Changing a nanobody against glutaredoxin

The target is glutaredoxin from Burkholderiaceae.

Target sequence: MFTLYGRGWCHLCDDMRDALAPVAAEFGVAVDYIDIDTDAALVARYDEDVPVLLLDGAEVCRHRFDDARVRDALAARR

Starting nanobody, numbered sequentially along the chain: QVQLVESGGGLVQVGGSLRLSCVVSGSISSGYAIGWYRQAPGKRREMVADIYSGGATMYAGSVKGRFTISRDNAKKTSYLQMNNVKPEDTGVYYCRLRSRDSYWGQGTQVTVSS

Backbone model:
Amino acid sequence: MFTLYGRGWCHLCDDMRDALAPVAAEFGVAVDYIDIDTDAALVARYDEDVPVLLLDGAEVCRHRFDDARVRDALAARR
Amino acid sequence: QVQLVESGGGLVQVGGSLRLSCVVSGSISSGYAIGWYRQAPGKRREMVADIYSGGATMYAGSVKGRFTISRDNAKKTSYLQMNNVKPEDTGVYYCRLRSRDSYWGQGTQVTVSS
Repeated sequence: MFTLYGRGWCHLCDDMRDALAPVAAEFGVAVDYIDIDTDAALVARYDEDVPVLLLDGAEVCRHRFDDARVRDALAARR
Repeated sequence: QVQLVESGGGLVQVGGSLRLSCVVSGSISSGYAIGWYRQAPGKRREMVADIYSGGATMYAGSVKGRFTISRDNAKKTSYLQMNNVKPEDTGVYYCRLRSRDSYWGQGTQVTVSS
């Protein structure tokens, strides 16, 4: 499962969602999008770092979608 | 020029259901996303769900499994089906179209009461 940390008014977060959605659908992998502004601890951890993309709890990329890293991580799952 | 008009908001009891609609008028280029966002009093606007022109969807974790985003291309309409609503779902729900440019609707109020 992907976890994507982002926030509501964030162009990079929009770009990450737009790039991730078709890849996640292609591989049948669920995405859990988490708005960091709903949790003070998440703000403290990720405030200037969003978007941050994890697969099964392990960071794959941040700020910009890295198609190669994402696809390599998906392939390593099986 | 593109306009988005939301409808379907109102009062709904905890555990209930409500369906929001977003009608898009004007010309839309290919390769777009329609999203729903919400803003509770004193909070920042947050993403709820996206649906892409290719059919892919994405959900905020707080609504996953309870809300469903869908689209009717013939009616140029997106729907947000809200099931098993909770008090924290209260807020103004905005429709957003992202393509070459970004467009927002005026918002529709959803109030969850016990």

All structures and changes in binding described here are computed predictions, and none has been checked by experiment.

Problem: Is changing the binder's Asp50 to Thr, Ala56 to Asp and Arg98 to Tyr harmful or helpful?

Solution: Very harmful, the prediction suggests. In the starting design, binder Asp50 and Arg98 form salt bridges with target Arg17 and Asp18 respectively, while binder Ala56 rests against target Ala21. The variant has no reliable bound structure. Losing both charge pairs is a plausible cause, but the three changes cannot be separated. The starting design remains the parent sequence.

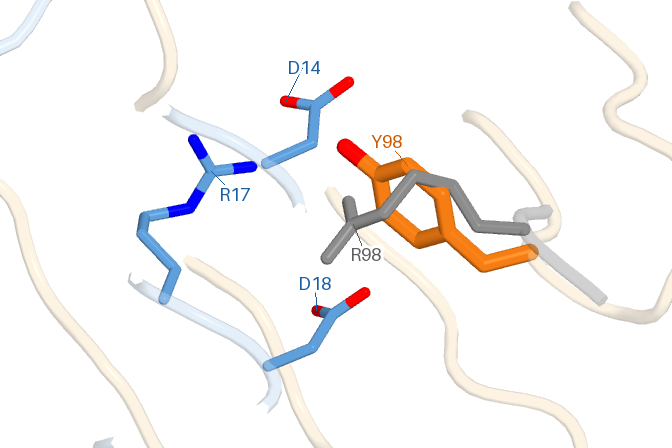
Arg98 to Tyr, overlaid on the parent's pose near target Asp14, Arg17 and Asp18, with the old side chain gray, the new one orange and target residues blue. Only one of the repeated predictions is pictured each time, with dashes for its possible hydrogen bonds; the discussion ignores those that don't recur across predictions.

Problem: Does changing binder Ala56 to Tyr weaken or strengthen the grip on the target?

Solution: It greatly strengthens the predicted grip. Alanine at this CDR2 position reaches only target Ala21. Tyrosine lies across the target's Ala21, Ala24, Ala25 and Val31, and hydrogen bonds to the backbone of Val29 and Val31. The small helical alanines probably leave a nonpolar surface open to the ring, with backbone groups within reach of its hydroxyl. This variant becomes the parent sequence.

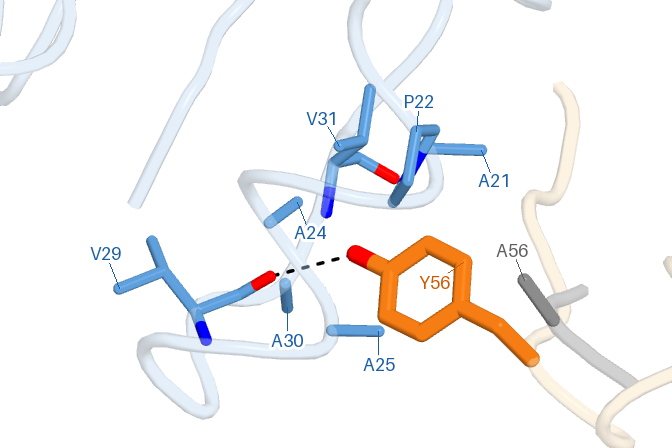
Ala56 to Tyr, beside target Ala21, Ala24, Ala25, Val29 and Val31.

Problem: Comment on whether changing binder Tyr56 to Trp, Tyr59 to Val and Arg98 to Glu favours or disfavours binding.

Solution: It strongly disfavours predicted binding, and the parent sequence stays. The variant cannot be placed with confidence. Tryptophan lacks the hydroxyl of binder Tyr56, and glutamate would face target Asp18 with a like charge where arginine forms a salt bridge. Either could matter. Binder Tyr59 bonds to target Tyr33 backbone to backbone, so the part its side chain plays is unclear.

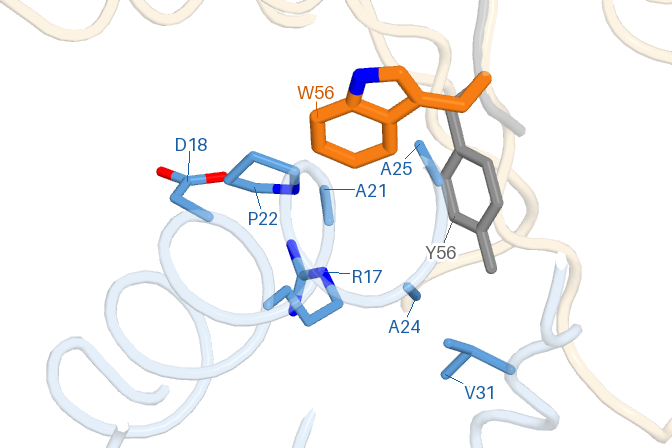
Tyr56 to Trp, overlaid on the parent's pose near target Ala21, Ala24, Ala25 and Val31.

Problem: Is changing binder Tyr59 to Leu, Arg96 to Asn and Ser102 to Thr harmful or helpful?

Solution: Helpful, according to the prediction. In CDR2, Leu59 gives up the backbone hydrogen bond to target Tyr33 and only grazes that residue and target Val31. In CDR3, Asn96 loses a salt bridge with target Asp14 but also removes a positive charge from beside target Arg17. Binder position 102 makes no lasting contact before or after. Relief of repulsion may outweigh the lost bonds, though no single change can be credited. All three pass into the parent sequence.

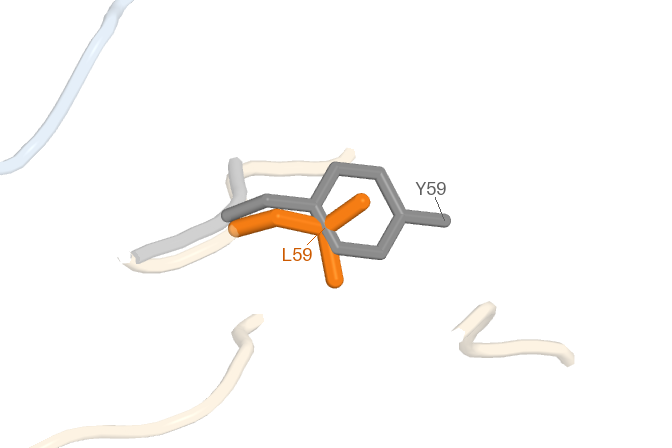
Tyr59 to Leu, with no target residue near enough to be drawn.

Problem: Does changing binder Asp50 to Ala, Tyr52 to Val and Tyr56 to Met weaken or strengthen the grip?

Solution: It weakens the modelled grip severely, and the changes are dropped. In the parent, binder Tyr52 lies against target Asp18 and Ala21 and hydrogen bonds to Asp18 and the Arg17 backbone. The variant, for which no dependable complex emerges, removes this ring, the ring at 56 and the acid that pairs with target Arg17. Stripping so much from CDR2 probably leaves too little to hold the target's helix.

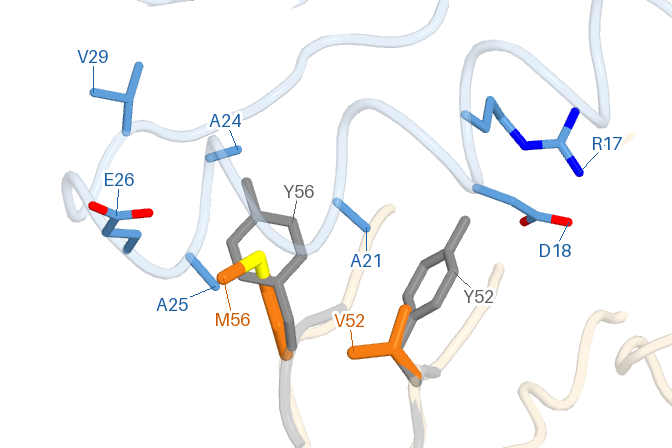
Tyr56 to Met and Tyr52 to Val, overlaid on the parent's pose near target Arg17, Asp18, Ala21, Ala24 and Ala25.

Problem: Comment on whether changing binder Arg98 to Asn favours or disfavours binding.

Solution: It is predicted to disfavour binding heavily. Binder Arg98, in CDR3, both presses against target Asp18 and forms a salt bridge with it. Asparagine is neutral and probably too short to replace these contacts, and the binder's placement becomes uncertain. Arginine seems worth having despite the like charge of target Arg17 nearby, and the parent sequence keeps it.

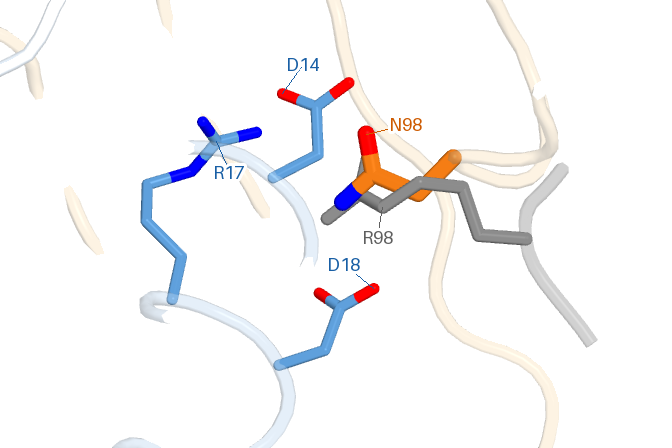
Arg98 to Asn, overlaid on the parent's pose near target Asp14, Arg17 and Asp18.

Problem: Is changing binder Leu59 to Tyr, Arg98 to Lys and Thr102 to Arg harmful or helpful?

Solution: Very harmful, as computed, so the parent sequence stands. Binder Tyr59 regains its backbone bond with target Tyr33, Arg102 gains a salt bridge with target Asp14, and Lys98 keeps the bridge to target Asp18. These contacts do little to explain the result, although lysine does lose arginine's close packing against Asp18.

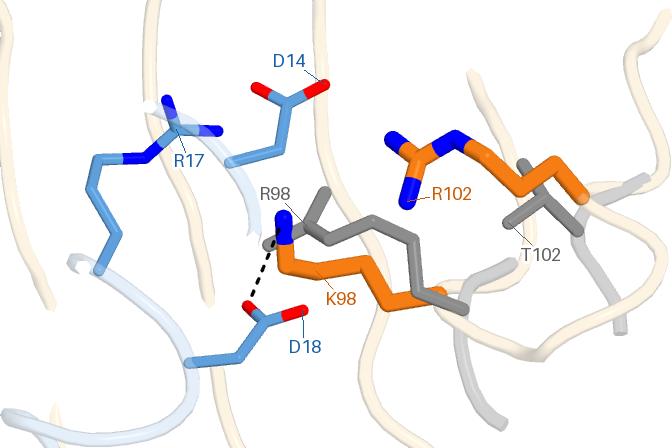
Arg98 to Lys and Thr102 to Arg, beside target Asp14, Arg17 and Asp18.

Problem: Does changing binder Tyr56 to His weaken or strengthen the grip?

Solution: It weakens the expected grip sharply and is not kept. The parent's tyrosine covers the target's alanine patch and Val31 while bonding to the Val29 backbone. With histidine, no trustworthy bound arrangement is found. Its smaller, more polar ring probably cannot both cover that surface and reach the backbone.

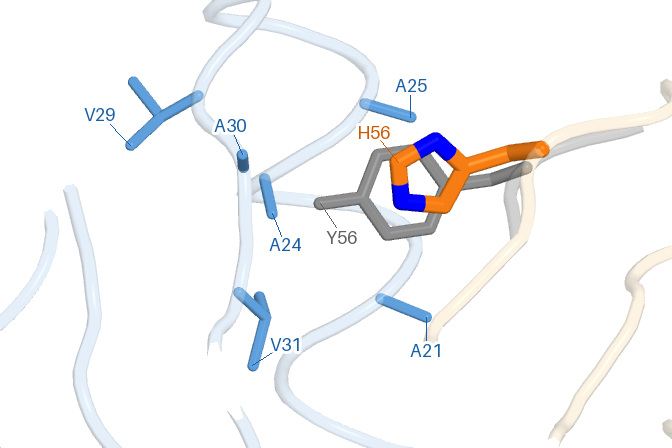
Tyr56 to His, overlaid on the parent's pose near target Ala21, Ala24, Ala25, Val29 and Val31.

Problem: Comment on whether changing binder Arg98 to Lys, on its own, favours or disfavours binding.

Solution: It strongly disfavours binding in the model, and arginine stays. The parent's contact with target Asp18 gives way to an uncertain placement of the whole binder. Since lysine is also positive, charge alone appears insufficient. Arginine's flat guanidinium group may offer packing and hydrogen bond geometry that an amine cannot match.

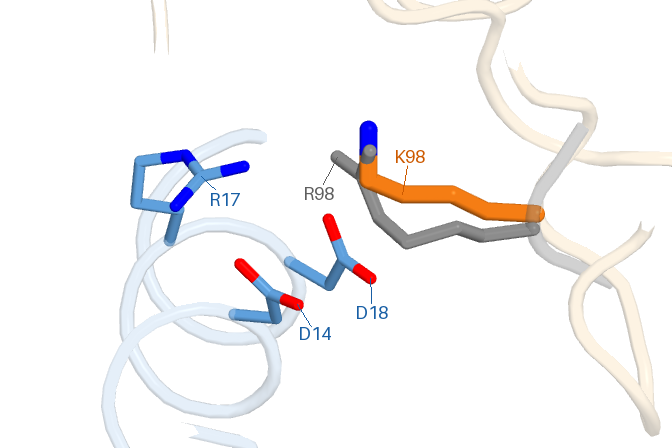
Arg98 to Lys, overlaid on the parent's pose near target Asp14, Arg17 and Asp18.

Problem: Is changing only binder Tyr56 to Met harmful or helpful?

Solution: Very harmful to predicted binding, and the parent sequence is unchanged. The binder shifts on the target, and methionine touches only target Ala21, losing the contacts with Ala24, Ala25 and Val31 and the bond to the Val29 backbone. A flexible nonpolar chain seems a poor substitute for a broad ring tipped with a hydroxyl.

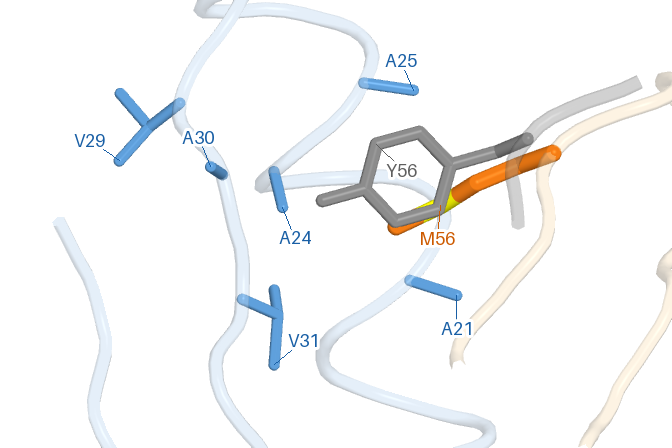
Tyr56 to Met, beside target Ala21, Ala24, Ala25, Val29 and Val31.

Problem: Does changing binder Ala33 to Thr, Gly55 to Asp and Arg98 to Lys weaken or strengthen the grip?

Solution: It greatly weakens the computed grip, and none of the changes is retained. In CDR1, Thr33 loses alanine's glancing contact with target Asp18, while binder position 55 has no lasting contact either way. Binder Lys98 bridges to Asp18 without packing against it, and binder Tyr52 loses its bond to the target's Arg17 backbone. Lysine is damaging by itself, so it may account for much of the loss.

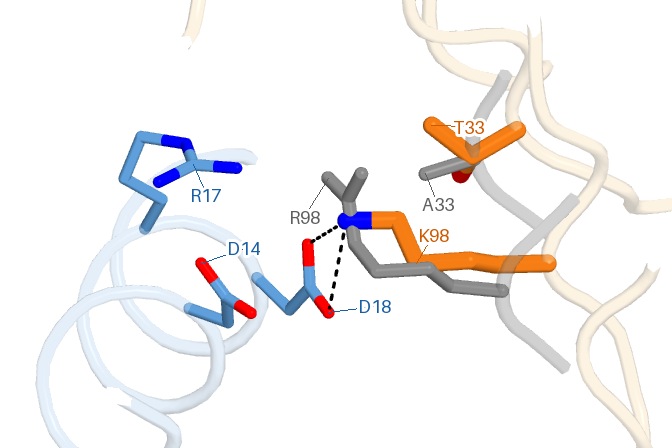
Arg98 to Lys and Ala33 to Thr, beside target Asp14, Arg17 and Asp18.

Problem: Comment on whether changing binder Tyr52 to Arg favours or disfavours binding.

Solution: It disfavours predicted binding by a wide margin, so tyrosine remains. Arginine could in principle pair with target Asp18, but no convincing complex results. It probably cannot reproduce the ring's fit against target Asp18 and Ala21 or the hydroxyl's hydrogen bonds, and it may be repelled by target Arg17.

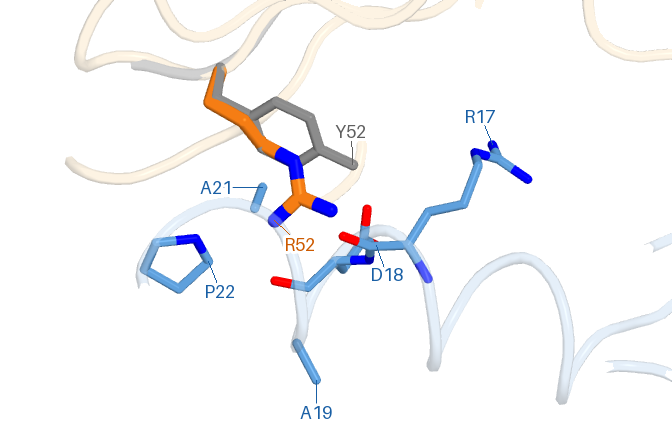
Tyr52 to Arg, overlaid on the parent's pose near target Arg17, Asp18 and Ala21.

Problem: Is changing binder Tyr52 to Phe, Tyr56 to Glu and Arg98 to Gln harmful or helpful?

Solution: Very harmful, by prediction, and the parent sequence carries on. The variant's position on the target is unresolved. Phenylalanine lacks the hydroxyl that bonds to target Arg17 and Asp18, glutamate brings charge to the nonpolar patch, and glutamine cannot form a salt bridge. Each may contribute, so the value of the Tyr52 hydroxyl alone remains unknown.

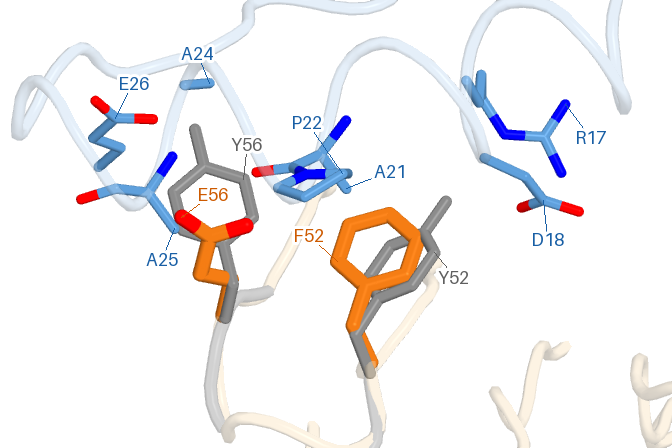
Tyr56 to Glu and Tyr52 to Phe, overlaid on the parent's pose near target Arg17, Asp18, Ala21, Ala24 and Ala25.

Problem: Does changing binder Asp50 to Glu weaken or strengthen the grip?

Solution: It weakens the predicted grip greatly and is set aside. Binder Asp50 forms a salt bridge with target Arg17. Glutamate preserves the charge, yet the binder no longer docks reliably. Binder Tyr37, Met47 and Met58 also gather around Arg17, so there may be no room for an extra methylene group.

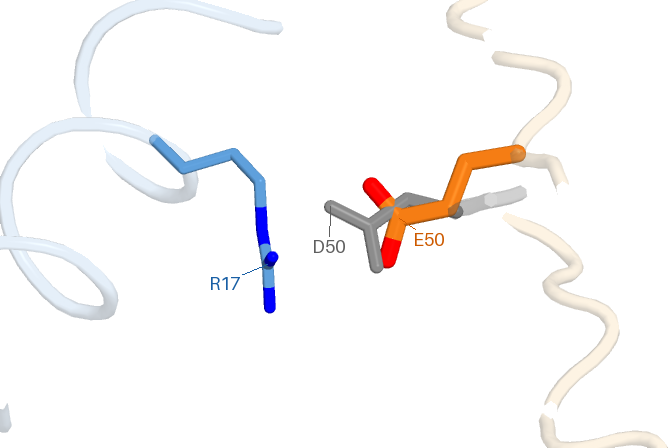
Asp50 to Glu, overlaid on the parent's pose near target Arg17.

Problem: Comment on whether changing binder Tyr56 to Asp, Met58 to Glu and Arg98 to Tyr favours or disfavours binding.

Solution: It heavily disfavours modelled binding, leaving the parent sequence in place. Binder Met58 normally lies against target Arg17, Ala21 and Val31, sharing the last two with binder Tyr56. The variant has no clear binding mode. Acids are probably costly to bury on this surface, and the charge partner of target Asp18 is removed too, so the blame cannot be apportioned.

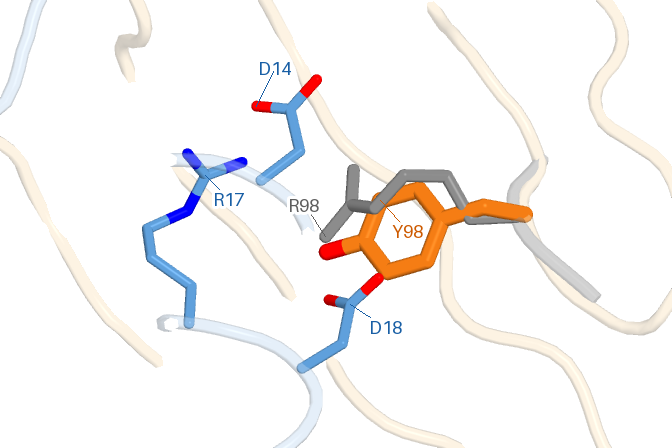
Arg98 to Tyr, overlaid on the parent's pose near target Asp14, Arg17 and Asp18.

Problem: Is changing only binder Arg98 to Glu harmful or helpful?

Solution: Very harmful, the computation indicates, and the change is discarded. The binder adopts a different pose, in which Glu98 has no lasting contact with the target. Reversing the charge probably turns attraction to target Asp18 into repulsion.

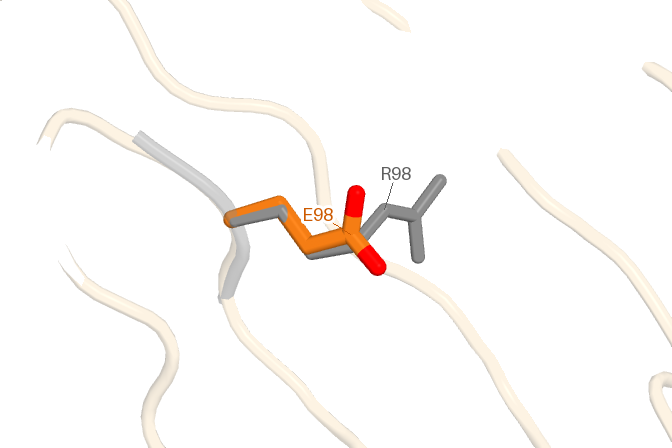
Arg98 to Glu, with the parent binder overlaid on the variant's pose and no target residue near enough to be drawn.

The best design overall carries Ala56 to Tyr, Tyr59 to Leu, Arg96 to Asn and Ser102 to Thr. It is predicted to bind far better than the starting nanobody, through a confidently modelled interface.

Final sequence: QVQLVESGGGLVQVGGSLRLSCVVSGSISSGYAIGWYRQAPGKRREMVADIYSGGYTMLAGSVKGRFTISRDNAKKTSYLQMNNVKPEDTGVYYCNLRSRDTYWGQGTQVTVSS

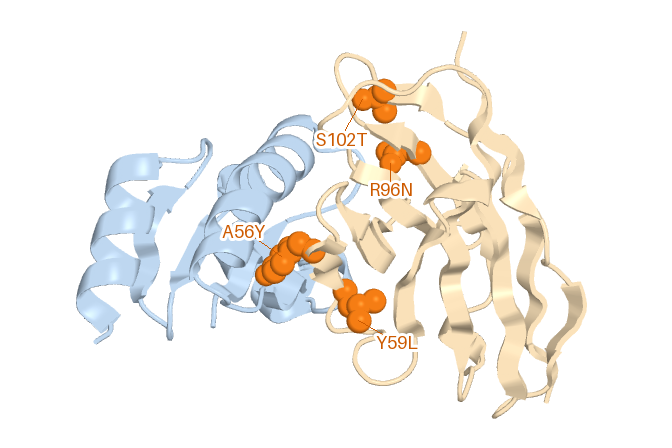
The whole final complex, with the target pale blue, the binder pale orange and the side chains that differ from the start as orange spheres.

The predictions favour a binder that meets both the charged and the nonpolar parts of the target's helix. At the charged part, they favour a short acid, Asp50, for target Arg17, an arginine at 98 for target Asp18, and Tyr52 hydrogen bonding to both. At the nonpolar part, they favour tyrosine at 56, covering target Ala21, Ala24, Ala25 and Val31 and reaching the Val29 backbone, with binder Met58 alongside. The binder's framework adds contacts through Tyr37, Arg44, Arg45, Met47 and Gly61, which no variant tests. Binder Leu59, Asn96 and Thr102 help as a group while making little direct contact.

The predictions argue against histidine or methionine at binder position 56, arginine at 52, and removing or reversing the charge at 98. Even swaps that keep the charge, Asp50 to Glu and Arg98 to Lys, are expected to cost a great deal of binding, which suggests that this target needs side chain length and shape matched as well as charge.